# Changes along the helices of a minibinder for a hotdog-domain protein

Target, A-factor biosynthesis hotdog domain-containing protein (possibly one domain of it): MTVLVSTPTKADNSMAATTAMSSAGTTGRTTLTRPSHAAEAADGARIPREFVHRADDSDILLTHFQACADGSYRMAARWPRAHALFSPVAGSRENPMLMAETIRQAGAVVSHMAYDAPTDLHFLLWDLRYEVPEDVLGAGVPLSPANAVVRFDDVKMRGKRLSSFRFEVELYRGAVRVGHGAASASCVSQAAYSRLRPARPEFADPAPLPAPISPVLVGRTRAQDVLVAPSGTPGSWLLRADRSHPVIFDSQSDHMPGRGVIEAMRQAAQLATGYEHIIVPSMNAEFCRYVELDRPCHITAERRRPLPDGRIPTRVTLTQDDEVAARGMLMVRPADADSAADSGTNGTSAPAAFAVAAL

Starting design, a minibinder: MSEIEKKLKELEKAYNEAIRLMSEYESDDDSDDNEEVIDVIEGRIKKLKEFHSILKKISDDDEDVDEILDVIEVFIFSLKVKLRRLK

Co-folded model of the target and the binder:
């Protein structure tokens, strides 16, 4: 009997599980084209919205799925000009944090299309890192459209169901790698998900949504997009989760999803660095526990000494129930902050940035 | 089942303590003690694997035990991911 295409990791190279029956006239796999540029990725299969876990077709960042003979997966990455969450920075066309969403969607697509993961599993992201190389960023090379190359590794199965995996993603425009990253994830049943998140009856009465930090201070225009609120302590904020947010909570998530966590980290990092506009060309994030929405989550951010190339390492930590829920190291750059700038400043007066953080 | 759930809560607490230890260690300038932290986390993984093995032996086809095994496997994977960051 023929099974669907299953491309094993290096650790699982003993058998390729999926063969399309030619006599059935249908294959879950196109003829494997030799990996190359975005034009070849455009010949792949359409990616259903449910396989990227998005409610709106405009949030689909990946299309033209191909499983390749070398065990990699290829997709075209096509970013909207104005993404609703990871919007253009200071009128720039592309926000590098779209790498994070691209990586998340890539993991989900391969899980569903190559490993037959059911769509009712809960996906847990354990870590995520991305980088836009400094020479690419400095040259102003567009990041999208691109060809995405995805490789799964360290795949764990529970019987025939995907359980856990690591993966890497590389984005290419022609021969130029414009971005890369990696993540680790697990998939759990609803029942296992419920055990990971026991009810806390002491939080039965939800607190009101706290007042936001001014949107402009975190690079937003609408209060709904502001994920941080004053905590009364410098360098610390409260996570502000408006559960009606159509992009963050578009699938009725009952916890803060990873995309909300990384945007909250970005907003806290912006406040900690004090710049009017920032870009985050690289991030290394860990997700340790669910961020629950029924009780306070504290965000702390610590800017560190600027690197020689002008990036500002900024450590951001989310804490809930006195436990680390998530943390990241964000490499922050001022964006368009000083087109006529001298080389010796961060482009912002420190007293103004400090006063805002204290609010 | 009550005893199994109590043990799972104990293992969850151990998982959370491992995460807290890794957080404090990475922010400490005296980071030459990675091997001590690694040994603690590997010990936690070993205990999770022992409990997994016990549960798997005593309960075939029990849906509640299968859910707990799923959670234990996820904790083991998560700790291994984080352990790689220390090595």
């Amino acid at each position: 009997m023929t099974v669907l295409v299953s491309t094993p990791t290096k650790a699982d190279n003993s058998m390729a599980a999926t063969t399309a029956m030619s006599s059935a006239g249908t294959t879950g796999r196109t003829t494997l084209t030799r990996p190359s540029h975005a034009a070849e990725a455009a010949d792949g299969a359409r990616i259903p919205r449910e396989f990227v876990h998005r409610a709106d077709d405009s949030d689909i960042l990946l299309t033209h799925f191909q499983a390749c003979a070398d065990g990699s997966y290829r997709m075209a990455a096509r970013w909207p000009r104005a993404h609703a969450l990871f919007s253009p920075v200071a009128g720039s066309r592309e926000n590098p944090m779209l790498m994070a969403e691209t990586i998340r969607q890539a993991g989900a697509v391969v899980s569903h299309m190559a490993y037959d993961a059911p769509t009712d599993l809960h996906f847990l992201l354990w870590d995520l890192r991305y980088e836009v190389p400094e020479d690419v960023l400095g040259a102003g090379v567009p990041l999208s459209p691109a060809n995405a190359v995805v490789r799964f590794d360290d795949v764990k199965m529970r019987g025939k169901r995907l359980s856990s995996f690591r993966f890497e993603v590389e984005l290419y425009r022609g021969a130029v790698r414009v971005g890369h990253g990696a993540a680790s994830a697990s998939c759990v049943s609803q029942a296992a998900y419920s055990r990971l998140r026991p009810a806390r009856p002491e939080f039965a009465d939800p607190a009101p949504l706290p007042a936001p930090i001014s949107p402009v201070l975190v690079g937003r225009t609408r209060a709904q997009d502001v994920l941080v609120a004053p905590s009364g302590t410098p360098g610390s904020w409260l996570l502000r989760a408006d559960r009606s947010h159509p992009v963050i909570f578009d699938s009725q998530s009952d916890h803060m999803p990873g995309r909300g966590v990384i945007e909250a980290m970005r907003q806290a990092a912006q406040l900690a660095t004090g710049y009017e506009h920032i870009i985050v060309p690289s991030m290394n994030a860990e997700f340790c526990r669910y961020v629950e929405l029924d009780r306070p989550c504290h965000i702390t951010a610590e800017r560190r000494r600027p690197l020689p190339d002008g990036r500002i390492p900024t450590r951001v930590t989310l804490t809930q129930d006195d436990e680390v829920a998530a943390r990241g190291m964000l490499m922050v750059r001022p964006a368009d902050a000083d087109s006529a700038a001298d080389s010796g400043t961060n482009g912002t007066s420190a007293p103004a940035a400090f006063a805002v953080a204290a609010l | 089942m009550s005893e199994i759930e109590k043990k799972l809560k104990e293992l969850e607490k151990a998982y959370n303590e491992a995460i807290r230890l890794m957080s404090e260690y990475e922010s400490d300038d005296d980071s030459d003690d990675n091997e001590e932290v690694i040994d603690v986390i590997e010990g936690r993984i070993k205990k999770l694997k022992e409990f997994h093995s016990i549960l798997k032996k005593i309960s075939d086809d029990d849906e509640d035990v299968d859910e707990i095994l799923d959670v234990i496997e996820v904790f083991i994977f998560s700790l291994k991911v984080k352990l790689r960051r220390l090595k």

Every structure and every verdict on binding below was computed; none was measured.

## The middle of helix 3

The starting design was the first incumbent, and the first mutation made in it was F77I. Phe77 sits on helix 3 of the binder, where its ring lay against the target's Trp126, Ser164, Phe165 and Ser184. The mutation replaced that flat aromatic ring with a smaller, branched aliphatic side chain.

The F77I design was predicted to bind far worse, so the starting design remained the incumbent. The model gave no reliable placement for the variant, which leaves no new contacts to read. A likely reason is that isoleucine, though hydrophobic, fills less of the space beside the target's two aromatic residues.

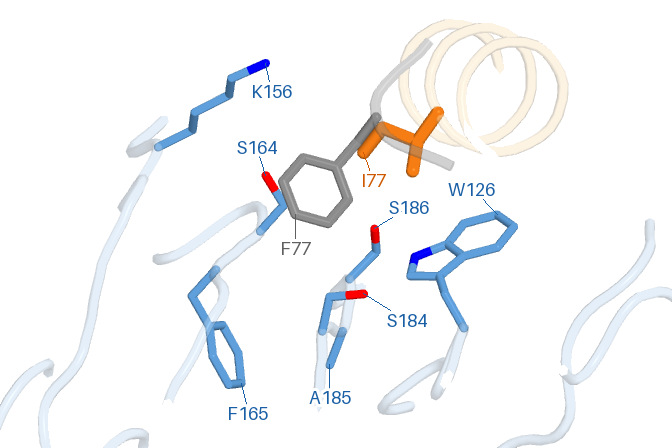
F77I, with the target's Trp126, Lys156, Ser164, Phe165, Ser184, Ala185 and Ser186 in blue, the old side chain in gray and the new one in orange. Each close-up shows one of several predicted models, with close polar atoms joined by dashes; a bond that most other predictions lack is treated as absent in the text.

The next design carried D70Y, also on helix 3. In the incumbent, Asp70 formed a salt bridge with the target's Arg161 and rested against Arg158 and Ala192. Tyrosine is larger and aromatic, and it carries no negative charge.

This design ranked worse in the calculation and was not carried forward. Tyr70 did make contacts: it lay against the target's Arg158, Val188, Ser189 and Ala192, and its side chain hydrogen-bonded to the backbone of Cys187. However, the salt bridge with Arg161 was gone, and the binder's Glu73 no longer packed against Arg158. The larger contact area probably did not make up for losing a negative charge beside arginines.

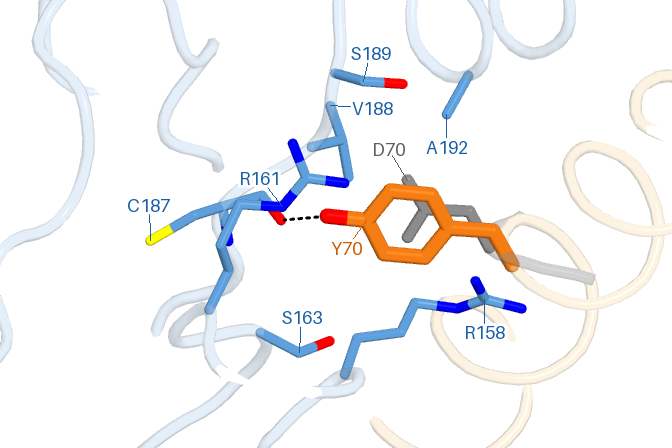
D70Y, with the target's Arg158, Arg161, Ser163, Cys187, Val188, Ser189 and Ala192.

V71W came next, one position along the same helix. Val71 was in contact with the target's Ala192 and Leu196, a small hydrophobic patch. Tryptophan is also largely hydrophobic but much bulkier.

The calculation strongly disfavored V71W, and the incumbent stayed in place. Again the model offered no trustworthy pose, so the cause cannot be read from contacts. Bulk is the plausible culprit, since the hydrophobic character was largely kept while the size rose sharply.

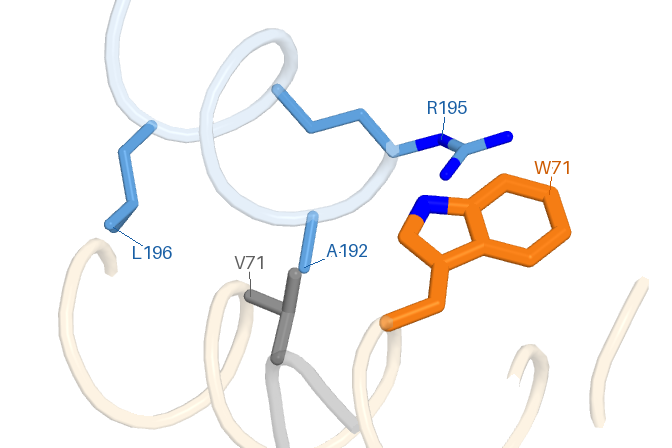
V71W, with the target's Ala192, Arg195 and Leu196.

## The C-terminal end of helix 3

R85A removed a long, positively charged side chain near the end of the binder. Arg85 had formed a salt bridge with the target's Glu286, packed against the same residue, and hydrogen-bonded to Asn284. Alanine can do none of this beyond slight packing.

In silico, the design was level with the incumbent, which was therefore kept. Ala85 made only marginal contact with the target's Glu286. The lost interactions thus seem to have contributed little to the predicted binding, perhaps because a charged pair gains less when water can also satisfy both partners.

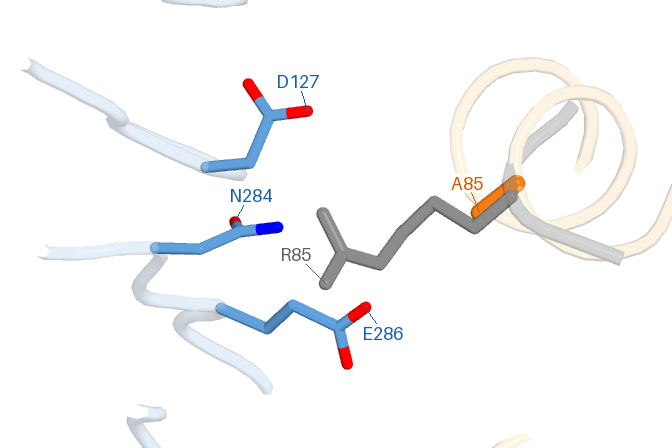
R85A, with the target's Asp127, Asn284 and Glu286.

K82E reversed a charge one helical turn earlier. Lys82 had rested against the target's Cys288, with Glu286 in the same neighborhood. The mutation put a negative side chain where a positive one had been.

It was expected to be a far weaker binder than the incumbent, and the lysine was retained. No dependable pose was returned, so there are no contacts to compare. Repulsion between the new glutamate and the target's Glu286 may have contributed.

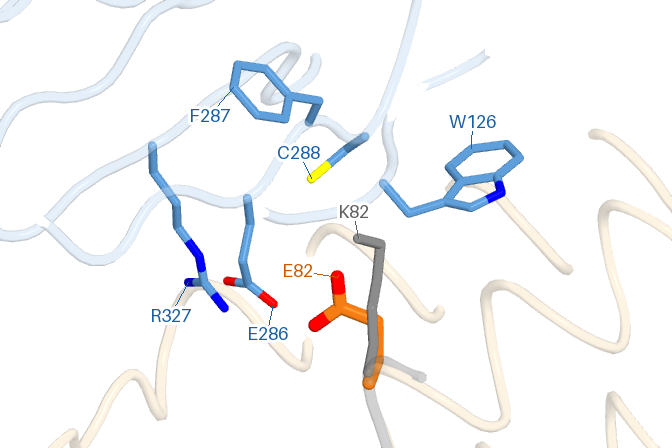
K82E laid onto the earlier design's pose, with the target's Trp126, Glu286, Phe287, Cys288 and Arg327.

## The acidic stretch of helix 3

D70E returned to position 70 of the incumbent, where aspartate was still in place, with its salt bridge to the target's Arg161 and its packing against Arg158 and Ala192. Glutamate has the same charge and one more carbon in its side chain.

D70E outperformed the incumbent in silico and became the new incumbent. Glu70 kept all the earlier contacts, added packing against the target's Val188, and hydrogen-bonded to both the side chain and the backbone of Ser189. Elsewhere, the binder's Glu67 now packed against Arg195, and its Arg85 formed a salt bridge with Asp127. The likeliest reason is reach: the longer side chain touched more of the target without giving up its charge, whereas Tyr70 had gained neighbors but lost the salt bridge.

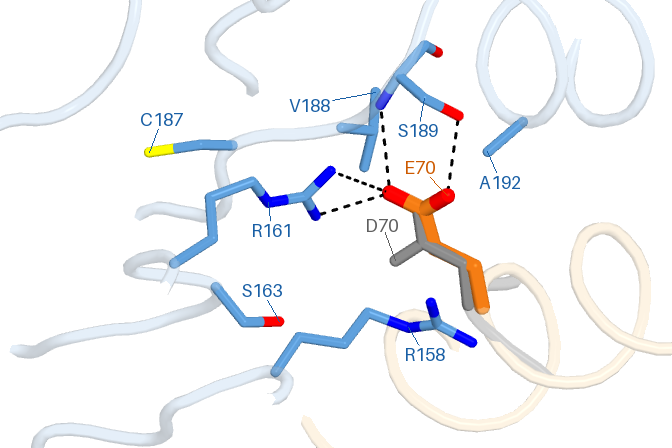
D70E, with the target's Arg158, Arg161, Ser163, Cys187, Val188, Ser189 and Ala192.

The same kind of substitution was then made at position 66, now with Glu70 present. Asp66 lies earlier on helix 3, where its side chain formed a salt bridge with the target's Arg158 and its backbone hydrogen-bonded to the same residue. D66E lengthened the side chain and preserved the charge.

The calculation showed no real difference, and Asp66 was kept. Glu66 reproduced both interactions with the target's Arg158. Two contacts elsewhere disappeared: the packing of the binder's Glu73 against Arg158 and the salt bridge between its Arg85 and Asp127. Since aspartate already reached its partner, the extra length probably had little to add.

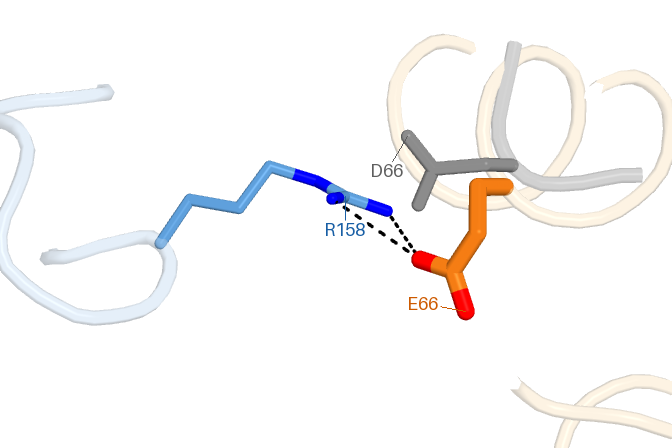
D66E, with the target's Arg158.

## The loop after helix 1

E26H changed a residue in the loop that follows helix 1. Glu26 formed a salt bridge with the target's Arg327 and packed against it, but also sat near the negatively charged Glu286. Histidine replaces the acid with a ring that is neutral or positively charged.

The two designs ranked about equally, so Glu26 stayed. His26 made only a faint contact with the target's Arg315. Losing the attraction to Arg327 may have been offset by relief from the nearby Glu286.

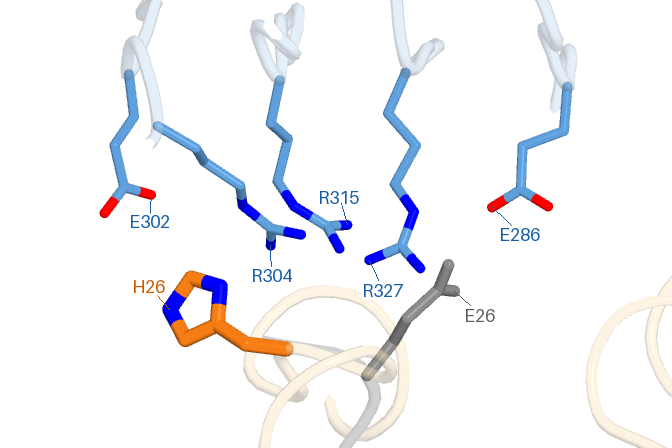
E26H, with the target's Glu286, Glu302, Arg304, Arg315 and Arg327.

## The hydrophobic side of helix 3

K82F came back to position 82. In the incumbent, the side chain of Lys82 hydrogen-bonded to the backbone of the target's Phe287. Phenylalanine cannot make that bond; it offers an uncharged aromatic ring instead.

The calculation favored K82F, and it joined D70E in the incumbent. Phe82 lay against the target's Trp126, Glu286 and Cys288. Not every change was a gain: the binder's Arg85 lost its bonds to Asp127 and Asn284 and came near the like-charged Arg327, while Glu67 no longer packed against Arg195. The new hydrophobic contact with Trp126 and Cys288 probably outweighed these losses.

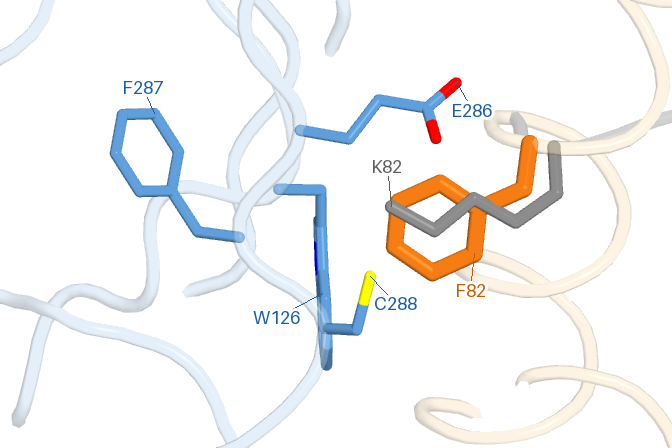
K82F, with the target's Trp126, Glu286, Phe287 and Cys288.

V74I added a single carbon to a residue on the same helix. Val74 packed against the target's Trp126, and isoleucine keeps the branched, hydrophobic character.

The prediction was essentially unchanged, and the valine was retained. Ile74 touched the target's Val188 as well as Trp126. At the same time, the binder's Asn16 lost a hydrogen bond to Arg289, Ile68 its packing against Arg195, and Glu70 its packing against Val188. The small local gain may simply have been cancelled by these shifts.

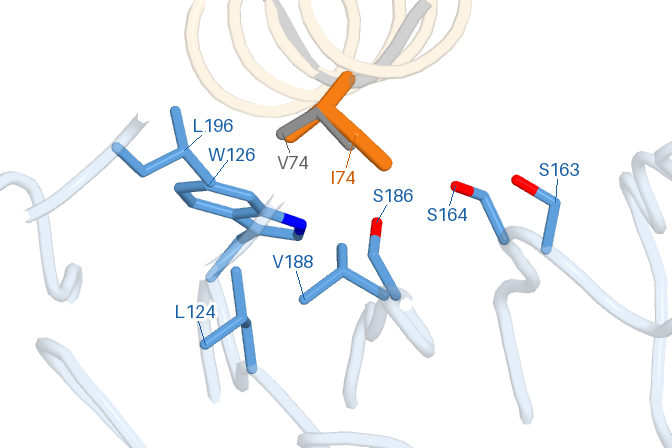
V74I, with the target's Leu124, Trp126, Ser163, Ser164, Ser186, Val188 and Leu196.

## The face of helix 1

E12D shortened an acidic side chain on helix 1. Glu12 had no lasting contact with the target, and the mutation kept its charge.

E12D ranked on a par with the incumbent and was not adopted. Asp12 had no lasting contact either. Around it, the binder's Leu8, Tyr15 and Asp64 gained contacts with the target's Arg195, the backbone of Cys288 and Arg195 respectively, while Ile68 and Val71 lost packing against Arg195. With no direct contact at stake, a neutral result is unsurprising.

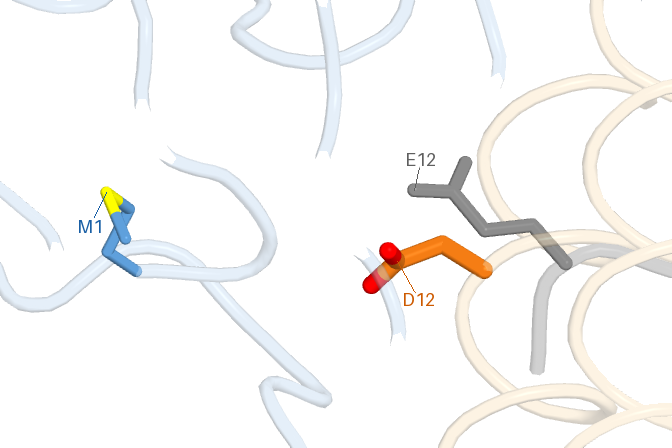
E12D, with the target's Met1.

Y15Q altered a residue on the same helix. The side chain of Tyr15 hydrogen-bonded to the backbone of the target's Met1. Glutamine is also polar but has no aromatic ring.

Y15Q underperformed in silico, and Tyr15 was kept. Gln15 found no stable partner on the target. The binder's Val74 gained packing against Ser186, but Phe82 lost its contacts with Trp126 and Glu286. The loss of the tyrosine's bond and the weakened Phe82 packing may both have mattered; this design cannot separate them.

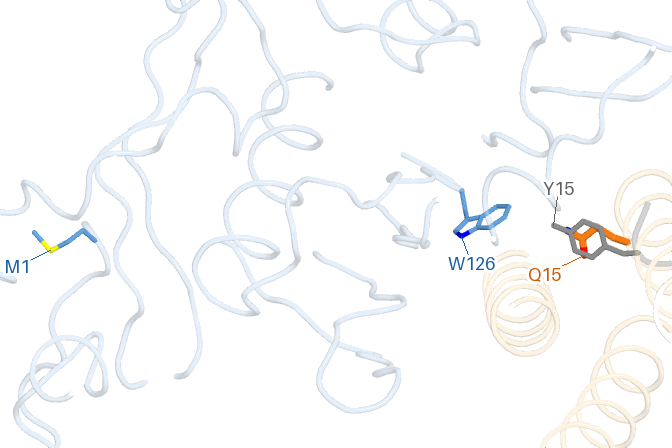
Y15Q, with the target's Met1 and Trp126.

S23K placed a long, positively charged side chain near the end of helix 1. Ser23 packed against the target's Val324, and its backbone hydrogen-bonded to Arg327.

The design was predicted to bind far worse, leaving the incumbent unchanged. Lys23 still packed against the target's Val324, and the backbone hydrogen bond to Arg327 passed to the binder's Met22. Arg84 even gained a salt bridge with Asp154, and Arg85 moved out of the neighborhood of Arg327. These contacts do not explain so large a drop, though added positive charge near Arg327 may be part of it.

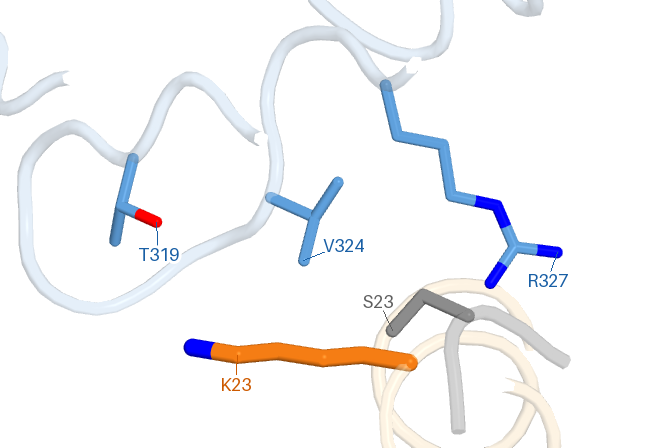
S23K, with the target's Thr319, Val324 and Arg327.

## The final design

The best design overall was the starting sequence with D70E/K82F, predicted to be a far stronger binder than the start.

Final design: MSEIEKKLKELEKAYNEAIRLMSEYESDDDSDDNEEVIDVIEGRIKKLKEFHSILKKISDDDEDVDEILEVIEVFIFSLKVFLRRLK

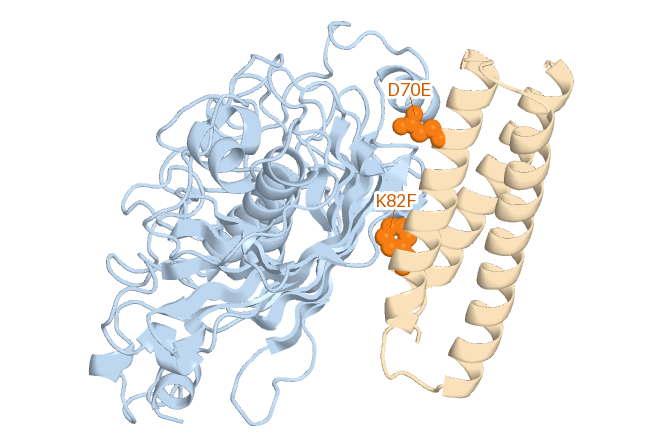
The whole final complex, with the target in pale blue, the binder in pale orange and the side chains that differ from the start as orange spheres.

## What this target wants from a binder

The predictions favor a third helix that combines acidic and hydrophobic residues. Its acids face the target's arginines. At position 70, glutamate ranked above aspartate, and aspartate above tyrosine, so both charge and reach appear to count. At position 66, either acid served equally well. Glu5, Glu67 and Glu73 also paired with arginines in the final model, but they were never varied.

The hydrophobic contacts center on the target's Trp126. Phenylalanine was favored over isoleucine at position 77, and over lysine and glutamate at position 82, where the acid fared worst. Position 74 accepted valine or isoleucine. Val71 faces a tighter spot, and tryptophan there was strongly disfavored; a large aromatic residue helps only where there is room for it.

On helix 1, the predictions favor tyrosine over glutamine at position 15 and the small serine over lysine at position 23, although the contacts only partly explain the latter. Positions 12, 26 and 85 tolerated the single change made at each, position 85 having been tested only in the starting design. What to avoid, on this evidence, is a negative charge at position 82, excess bulk at 71, a lysine at 23, and the loss of the acid at 70 or the aromatic ring at 77.